User: The target is serine O-acetyltransferase from Bacillaceae. How does this minibinder sit on it?

Target: MSVFQDFKSYEISKLEYLYRLLFDRGISAVFIYRLSNWCYMHKLTFLAILLKHFNIIVNHCEVAYQAEIGQGFRIYHAIGIVIAKCEIGENFKIFQNSTIGTAPKIGNNVTFFAGSVVNGFINIGNNVQVGANTVVLKDMQDNSKALGGKTQFLDVK

Starting design: SRARLLRAMARFADGDPSEKELEELQAEFAALVKELKGDPGARGDYLKARYFHFVVTVDLNWVRHS

Here is the predicted structure of the unmutated complex.
């Protein structure tokens, strides 16, 4: 199976995806993560570490080389993303300033909107959305959405 | 040479090439790099051949060692 399999989550040709590989920070970040994970799985851990650090420097994304992420992984606005070791299904989408701590198990077709945080040994089902600036510390069922609290206006005391 | 380059790029982009197809494509892009090297009028095609030789090589090694 091709290392470029993630192109399938884009509405562009494989050729266009390959042209963007060097200039689109999200495409580049996913590709470098894939190489780092491959190195890790083949006991080339020093190279995996270097690729992870290179990804932070050039793409502003910290994606653990131990993370197991299915096909169709897509990063929107590659800045301020942290993904610790976890297991994630197919067609995962993540927006800027989002954090996945250790070590949720996440299903297919999940979207993490900007500033979302997920952490802990929890299970997140399929077809789930985590809203902007929302913190999830509990299991989520299939076909559900998490929203953070509404803004409050309080008097200074 | 340009027609060969475009055909090789299309072969790589179409579907999921097998390991054998990737080996053939790697050799084709390597040959194109040699043929186009040193031709000032083909610099763009030369750079494309270099880039696609690189990405095909990465994909081939990925497929062989997965």

Advisor: Its first and third helices cover a largely hydrophobic surface. Binder Met9, Phe12, Ala13, Tyr51, Phe52 and Val55 gather around target Phe4, Leu15, Leu18 and Leu22. Farther along, binder Asp59 hydrogen-bonds to the target's N-terminal loop, while binder Trp62 and His65 lean on target Trp38. All structures and binding effects here are computed predictions, not measurements.

User: With that as the working design, what about mutating phenylalanine 12 to leucine and phenylalanine 52 to lysine?

Advisor: Predicted affinity decreases sharply, and no reliable pose emerges. Phe12 in helix 1 normally covers target Phe4 and Leu18, and Phe52 in helix 3 meets target Leu15. Shrinking one and charging the other probably undermines this hydrophobic cluster.

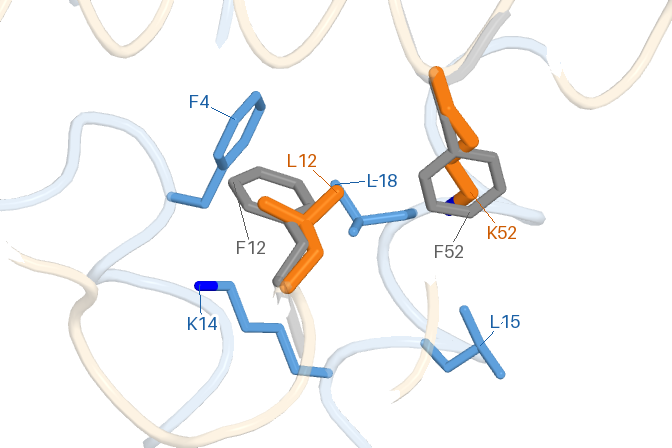
Phenylalanine 12 to leucine and phenylalanine 52 to lysine, overlaid on the earlier pose, with old side chains gray, new ones orange, and target Phe4, Leu15 and Leu18 blue. These views use one predicted model apiece and draw its polar contacts as dashes; the discussion ignores those that don't recur across predictions.

User: Aspartate 16 to glutamate, with aspartate 59 to asparagine?

Advisor: Predicted affinity is much lower, with no dependable placement. The binder's loop residue Asp16 only grazes target Ser2, but Asp59 in helix 3 hydrogen-bonds to target Ser2 and the Val3 backbone. A neutral amide may accept those bonds less well.

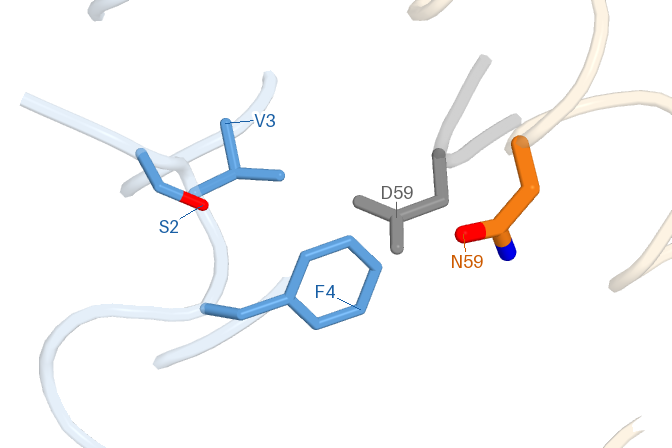
Aspartate 59 to asparagine, beside target Ser2, Val3 and Phe4.

User: How about aspartate 16 to asparagine and tyrosine 51 to glutamine?

Advisor: Predicted affinity decreases greatly, leaving the pose uncertain. Tyr51 in helix 3 rests on target Leu18 and Leu22 and hydrogen-bonds to the Leu18 backbone, a double role that flexible glutamine probably fills poorly.

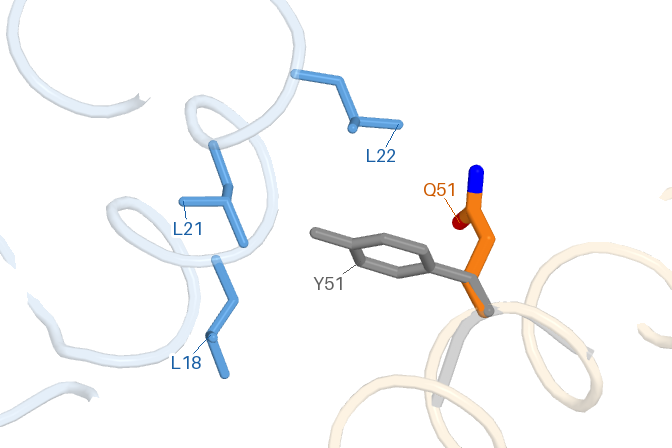
Tyrosine 51 to glutamine, overlaid on the earlier pose near target Leu18 and Leu22.

User: And tyrosine 51 to phenylalanine with phenylalanine 52 to lysine?

Advisor: Again predicted affinity is far lower, without a trustworthy pose. Position 51 loses its hydrogen-bonding hydroxyl, and position 52 puts a charge where a ring meets target Leu15. Either could be responsible.

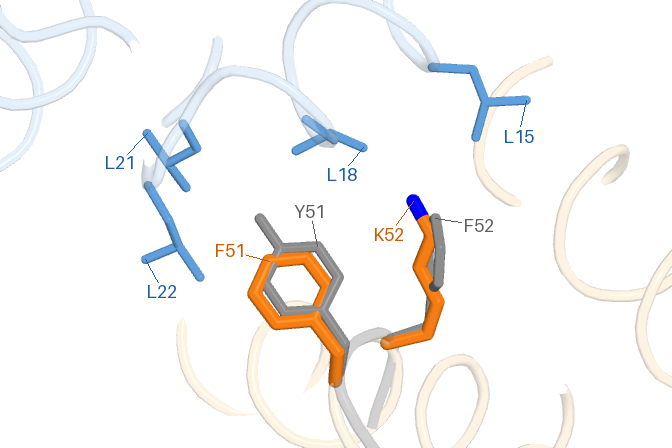
Tyrosine 51 to phenylalanine and phenylalanine 52 to lysine, overlaid on the earlier pose near target Leu15 and Leu18.

User: What do alanine 13 to proline and phenylalanine 52 to glycine do?

Advisor: Predicted affinity decreases steeply, and the binder cannot be placed reliably. Both original residues touch target Leu15. Proline and glycine tend to destabilize helices, so the fold may suffer along with the packing.

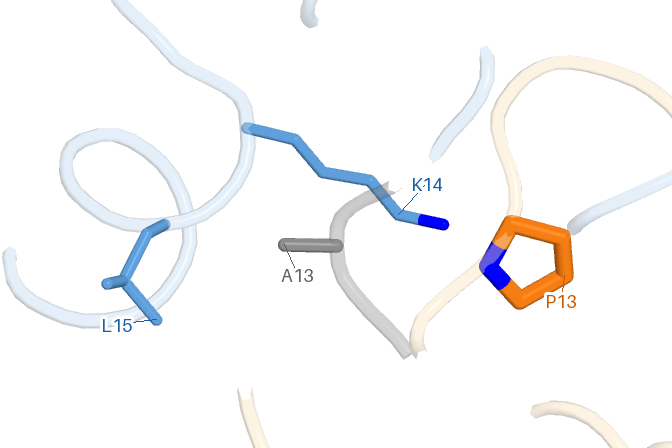
Alanine 13 to proline, overlaid on the earlier pose near target Lys14 and Leu15.

User: Lysine 48 to glutamate and valine 55 to phenylalanine, both in helix 3?

Advisor: Predicted affinity is lower, despite added contacts. Glu48 hydrogen-bonds to target Tyr19, which lysine only brushes, and Phe55 reaches beyond target Phe4 to Leu21 and Phe31. However, binder Tyr51 loses its packing against target Leu18, so the new ring may crowd it.

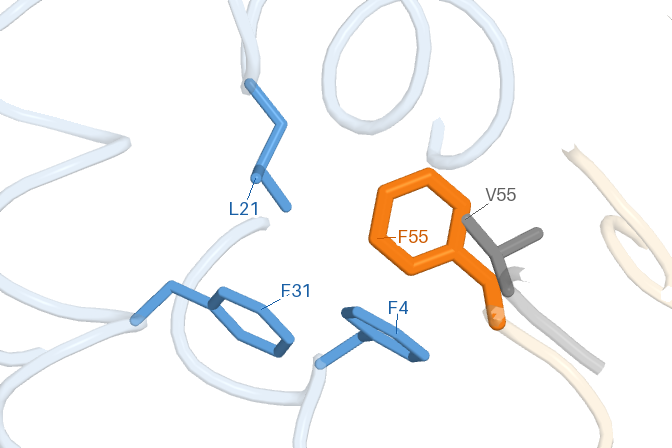
Valine 55 to phenylalanine, among target Phe4, Leu21 and Phe31.

User: What about aspartate 16 to glutamate with aspartate 59 to serine?

Advisor: There is a large decrease in predicted affinity. Glu16 makes no lasting contact, and Ser59 loses aspartate's hydrogen bonds to target Ser2 and Val3, plausibly because it is short and uncharged. The binder shifts, and its Val58 leaves target Phe31.

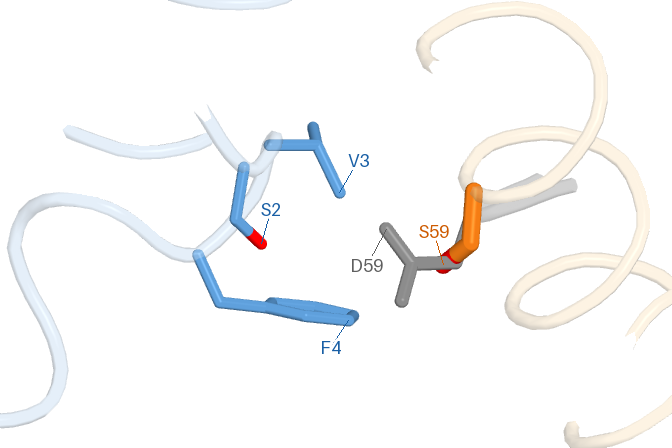
Aspartate 59 to serine, beside target Ser2, Val3 and Phe4.

User: Alanine 13 to glutamine, plus tryptophan 62 to methionine?

Advisor: Predicted affinity is much lower, and the pose is unresolved. Trp62 in helix 3 spans target Val3, Arg34 and Trp38 and hydrogen-bonds to the Met1 backbone. Methionine lacks that broad ring, while polar Gln13 may suit target Leu15 poorly.

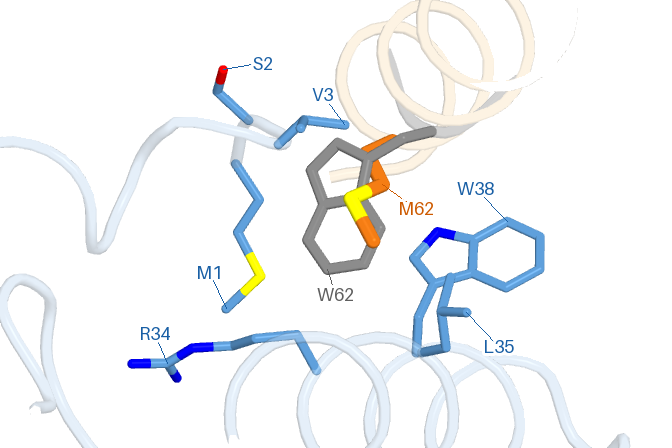
Tryptophan 62 to methionine, near target Val3, Arg34 and Trp38.

User: How does a design with phenylalanine 12 to tyrosine and lysine 48 to proline fare?

Advisor: Predicted affinity is essentially unchanged, so the working design stays. Tyr12 keeps the contact with target Leu18 and the backbone hydrogen bond to target Lys14, leaning on that lysine instead of Phe4. Pro48 gives up only a faint touch on target Tyr19.

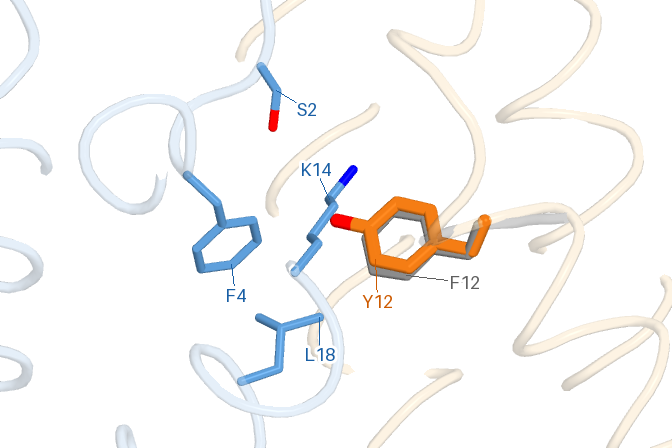
Phenylalanine 12 to tyrosine, near target Phe4, Lys14 and Leu18.

User: Aspartate 59 to leucine with tryptophan 62 to methionine?

Advisor: Predicted affinity decreases markedly, with no credible pose. Leucine's side chain cannot hydrogen-bond and methionine lacks tryptophan's ring NH, so both positions probably lose their polar links to the target's N-terminal loop.

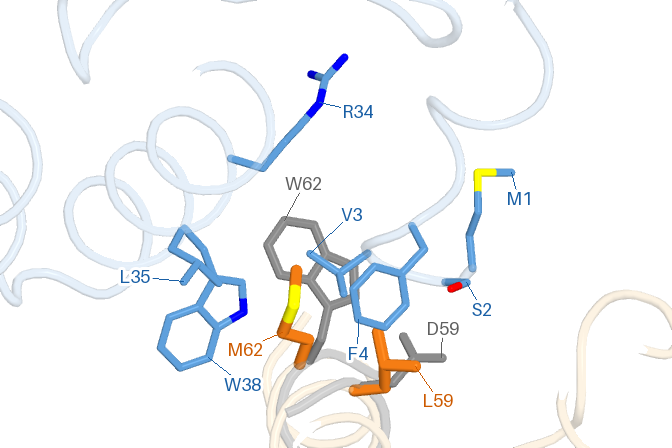
Aspartate 59 to leucine and tryptophan 62 to methionine, overlaid on the earlier pose near target Ser2, Val3 and Trp38.

User: Asparagine 61 to alanine with tryptophan 62 to phenylalanine?

Advisor: Predicted affinity increases, and this becomes the working design. Phe62 gives up the hydrogen bond to target Met1 but keeps Val3, Arg34 and Trp38 and adds Leu35, suggesting that the smaller ring fits better. Ala61, like asparagine, skims target Trp38. Elsewhere, binder Phe54 meets target Phe31, binder His65 settles against target His42, and binder Ser66 bonds to the target's Met1 backbone. Neither mutation can be credited alone.

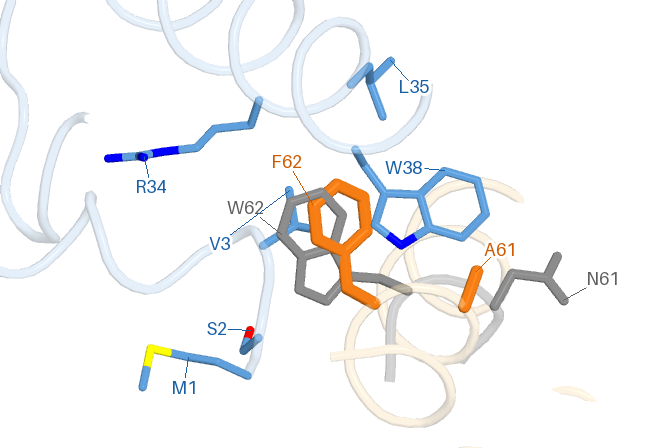
Asparagine 61 to alanine and tryptophan 62 to phenylalanine, near target Val3, Leu35 and Trp38.

User: From there, what about methionine 9 to phenylalanine and aspartate 16 to glycine?

Advisor: Predicted affinity is far lower. Position 9 in helix 1 hardly reaches target Leu15 either way. Glycine removes the hydrogen bond that Asp16 now makes to target Gln5 and may loosen the binder's loop, although binder Gly15 gains a backbone bond to target Lys14.

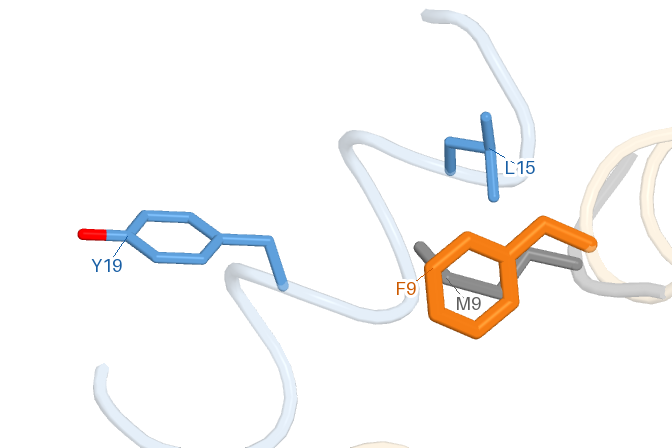
Methionine 9 to phenylalanine, near target Leu15 and Tyr19.

User: Aspartate 59 to glutamate and phenylalanine 62 to isoleucine?

Advisor: Predicted affinity decreases sharply. Glu59 holds target Ser2 but loses Val3, and Ile62 loses target Arg34 and Leu35, perhaps because it cannot fill the ring's space. Binder Ser66 also releases target Met1.

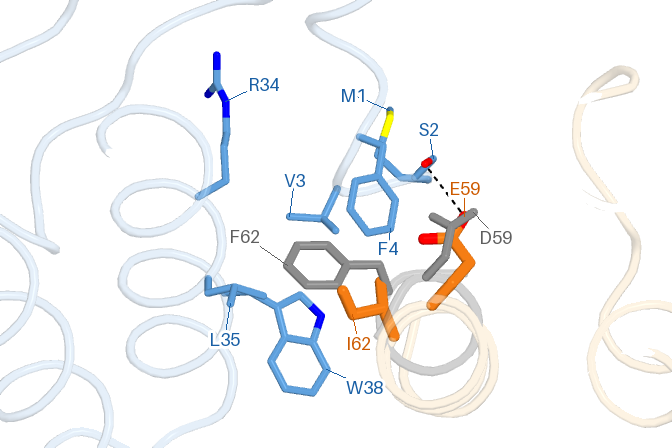
Aspartate 59 to glutamate and phenylalanine 62 to isoleucine, near target Ser2, Val3, Arg34 and Leu35.

User: What happens with phenylalanine 12 to tyrosine and phenylalanine 62 to methionine?

Advisor: This design's predicted affinity is much lower. Met62 loses target Leu35 and Trp38, Tyr12 lacks the backbone bond to target Lys14, and binder Val55 and Asp59 slip off target Phe4. Since Tyr12 is tolerated in an earlier design, methionine is the likelier cause.

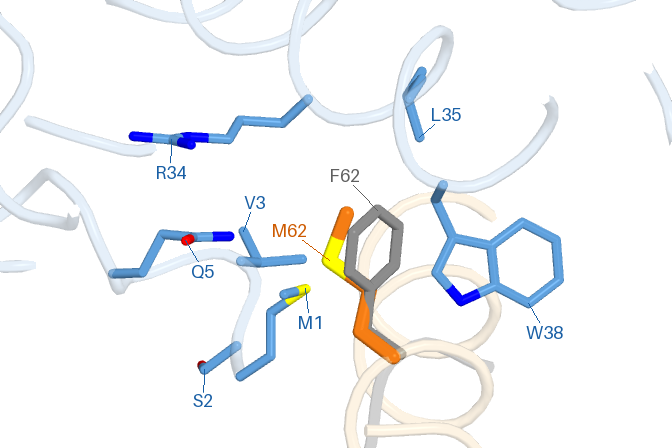
Phenylalanine 62 to methionine, near target Val3, Leu35 and Trp38.

User: Valine 55 to leucine and aspartate 59 to glutamate?

Advisor: Predicted affinity is higher, and both mutations join the working design. Leu55 keeps target Phe4 and also reaches Leu18, while Glu59 preserves aspartate's contacts, suggesting that isoleucine accounts for the earlier decrease with Glu59. Binder Met9 settles onto target Leu15 and Tyr19, though binder Val58 leaves target Phe31. The backbone bond to target Lys14 passes from binder Phe12 to Gly15. Leucine's extra reach may help, but its effect is not isolated.

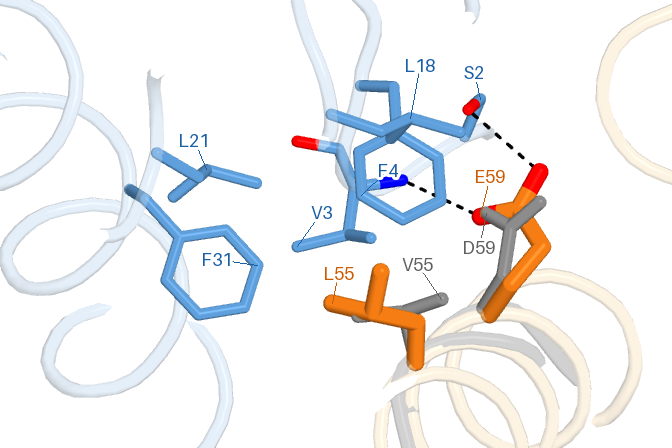
Valine 55 to leucine and aspartate 59 to glutamate, near target Ser2, Phe4 and Leu18.

User: How about alanine 61 to phenylalanine with histidine 65 to asparagine?

Advisor: Predicted affinity decreases. Ala61 now rests against target Trp38, which the bulkier Phe61 only grazes. Asn65, in the binder's tail, keeps histidine's contacts with target Trp38 and His42, so the contacts explain little.

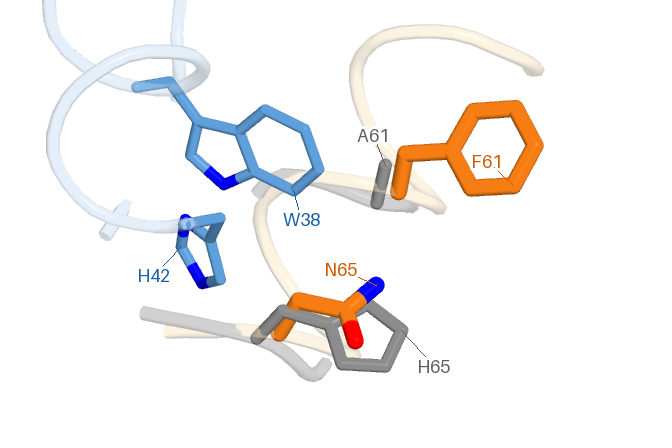
Alanine 61 to phenylalanine and histidine 65 to asparagine, beside target Trp38 and His42.

User: Phenylalanine 12 to tryptophan and phenylalanine 54 to methionine?

Advisor: Predicted affinity is far lower. Trp12 still covers target Phe4 and Leu18, but Met54 in helix 3 loses target Phe31. Binder Val58 and Glu59 also stop packing against target Val3. Either the missing ring or tryptophan's bulk could unsettle the fit.

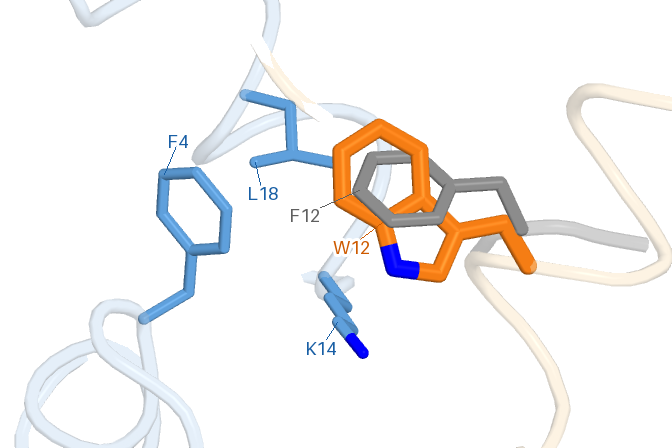
Phenylalanine 12 to tryptophan, near target Phe4, Lys14 and Leu18.

User: Tyrosine 51 to aspartate with phenylalanine 62 to tyrosine?

Advisor: Predicted affinity decreases. Asp51 still touches target Leu22 but loses the bond to the Leu18 backbone. Tyr62 trades target Arg34 and Leu35 for Met1, Ser2 and a hydrogen bond to Gln5, perhaps because its hydroxyl prefers more polar surroundings.

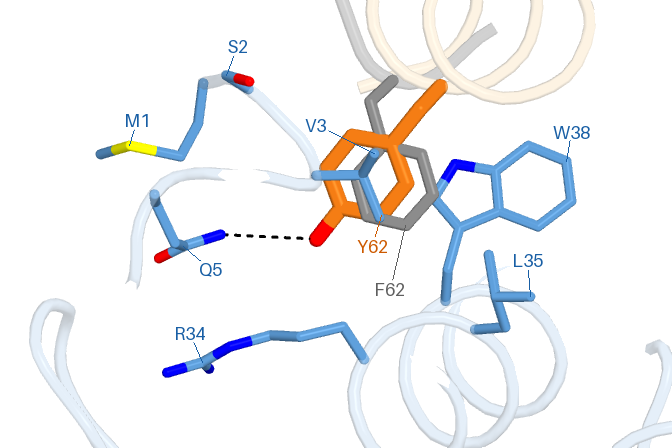
Phenylalanine 62 to tyrosine, near target Met1, Gln5, Arg34 and Leu35.

User: Which design is best overall, and what does this target want?

Advisor: The best carries valine 55 to leucine, aspartate 59 to glutamate, asparagine 61 to alanine and tryptophan 62 to phenylalanine. Its predicted affinity is far higher than the starting design's, and its interface is modelled with confidence.

Final design: SRARLLRAMARFADGDPSEKELEELQAEFAALVKELKGDPGARGDYLKARYFHFLVTVELAFVRHS

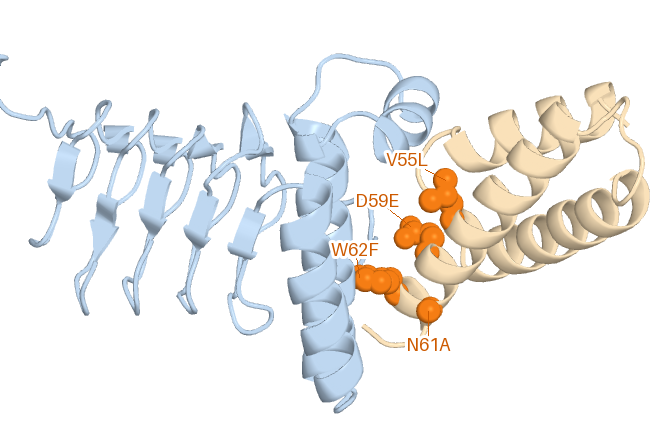
The final complex, with the target pale blue, the binder pale orange and the mutated side chains as orange spheres.

Because the mutations come in pairs, preferences at single positions are inferences. Against target Phe4, Leu15, Leu18 and Leu22, the predictions favor a hydrophobic binder face, with aromatic rings at 12 and 52, alanine at 13, leucine at 55, and a tyrosine at 51 that can also hydrogen-bond. They favor a carboxylate at binder position 59 for target Ser2 and the Val3 backbone, phenylalanine at 54 for target Phe31, and phenylalanine at 62, beside a small residue at 61, for target Val3, Arg34, Leu35 and Trp38.

In the binder, they disfavor lysine or glycine at 52, uncharged residues at 59, nonaromatic residues at 62 and replacing Tyr51. Extra bulk or new hydrogen bonds do not reliably raise predicted affinity, especially when existing hydrophobic contacts are lost.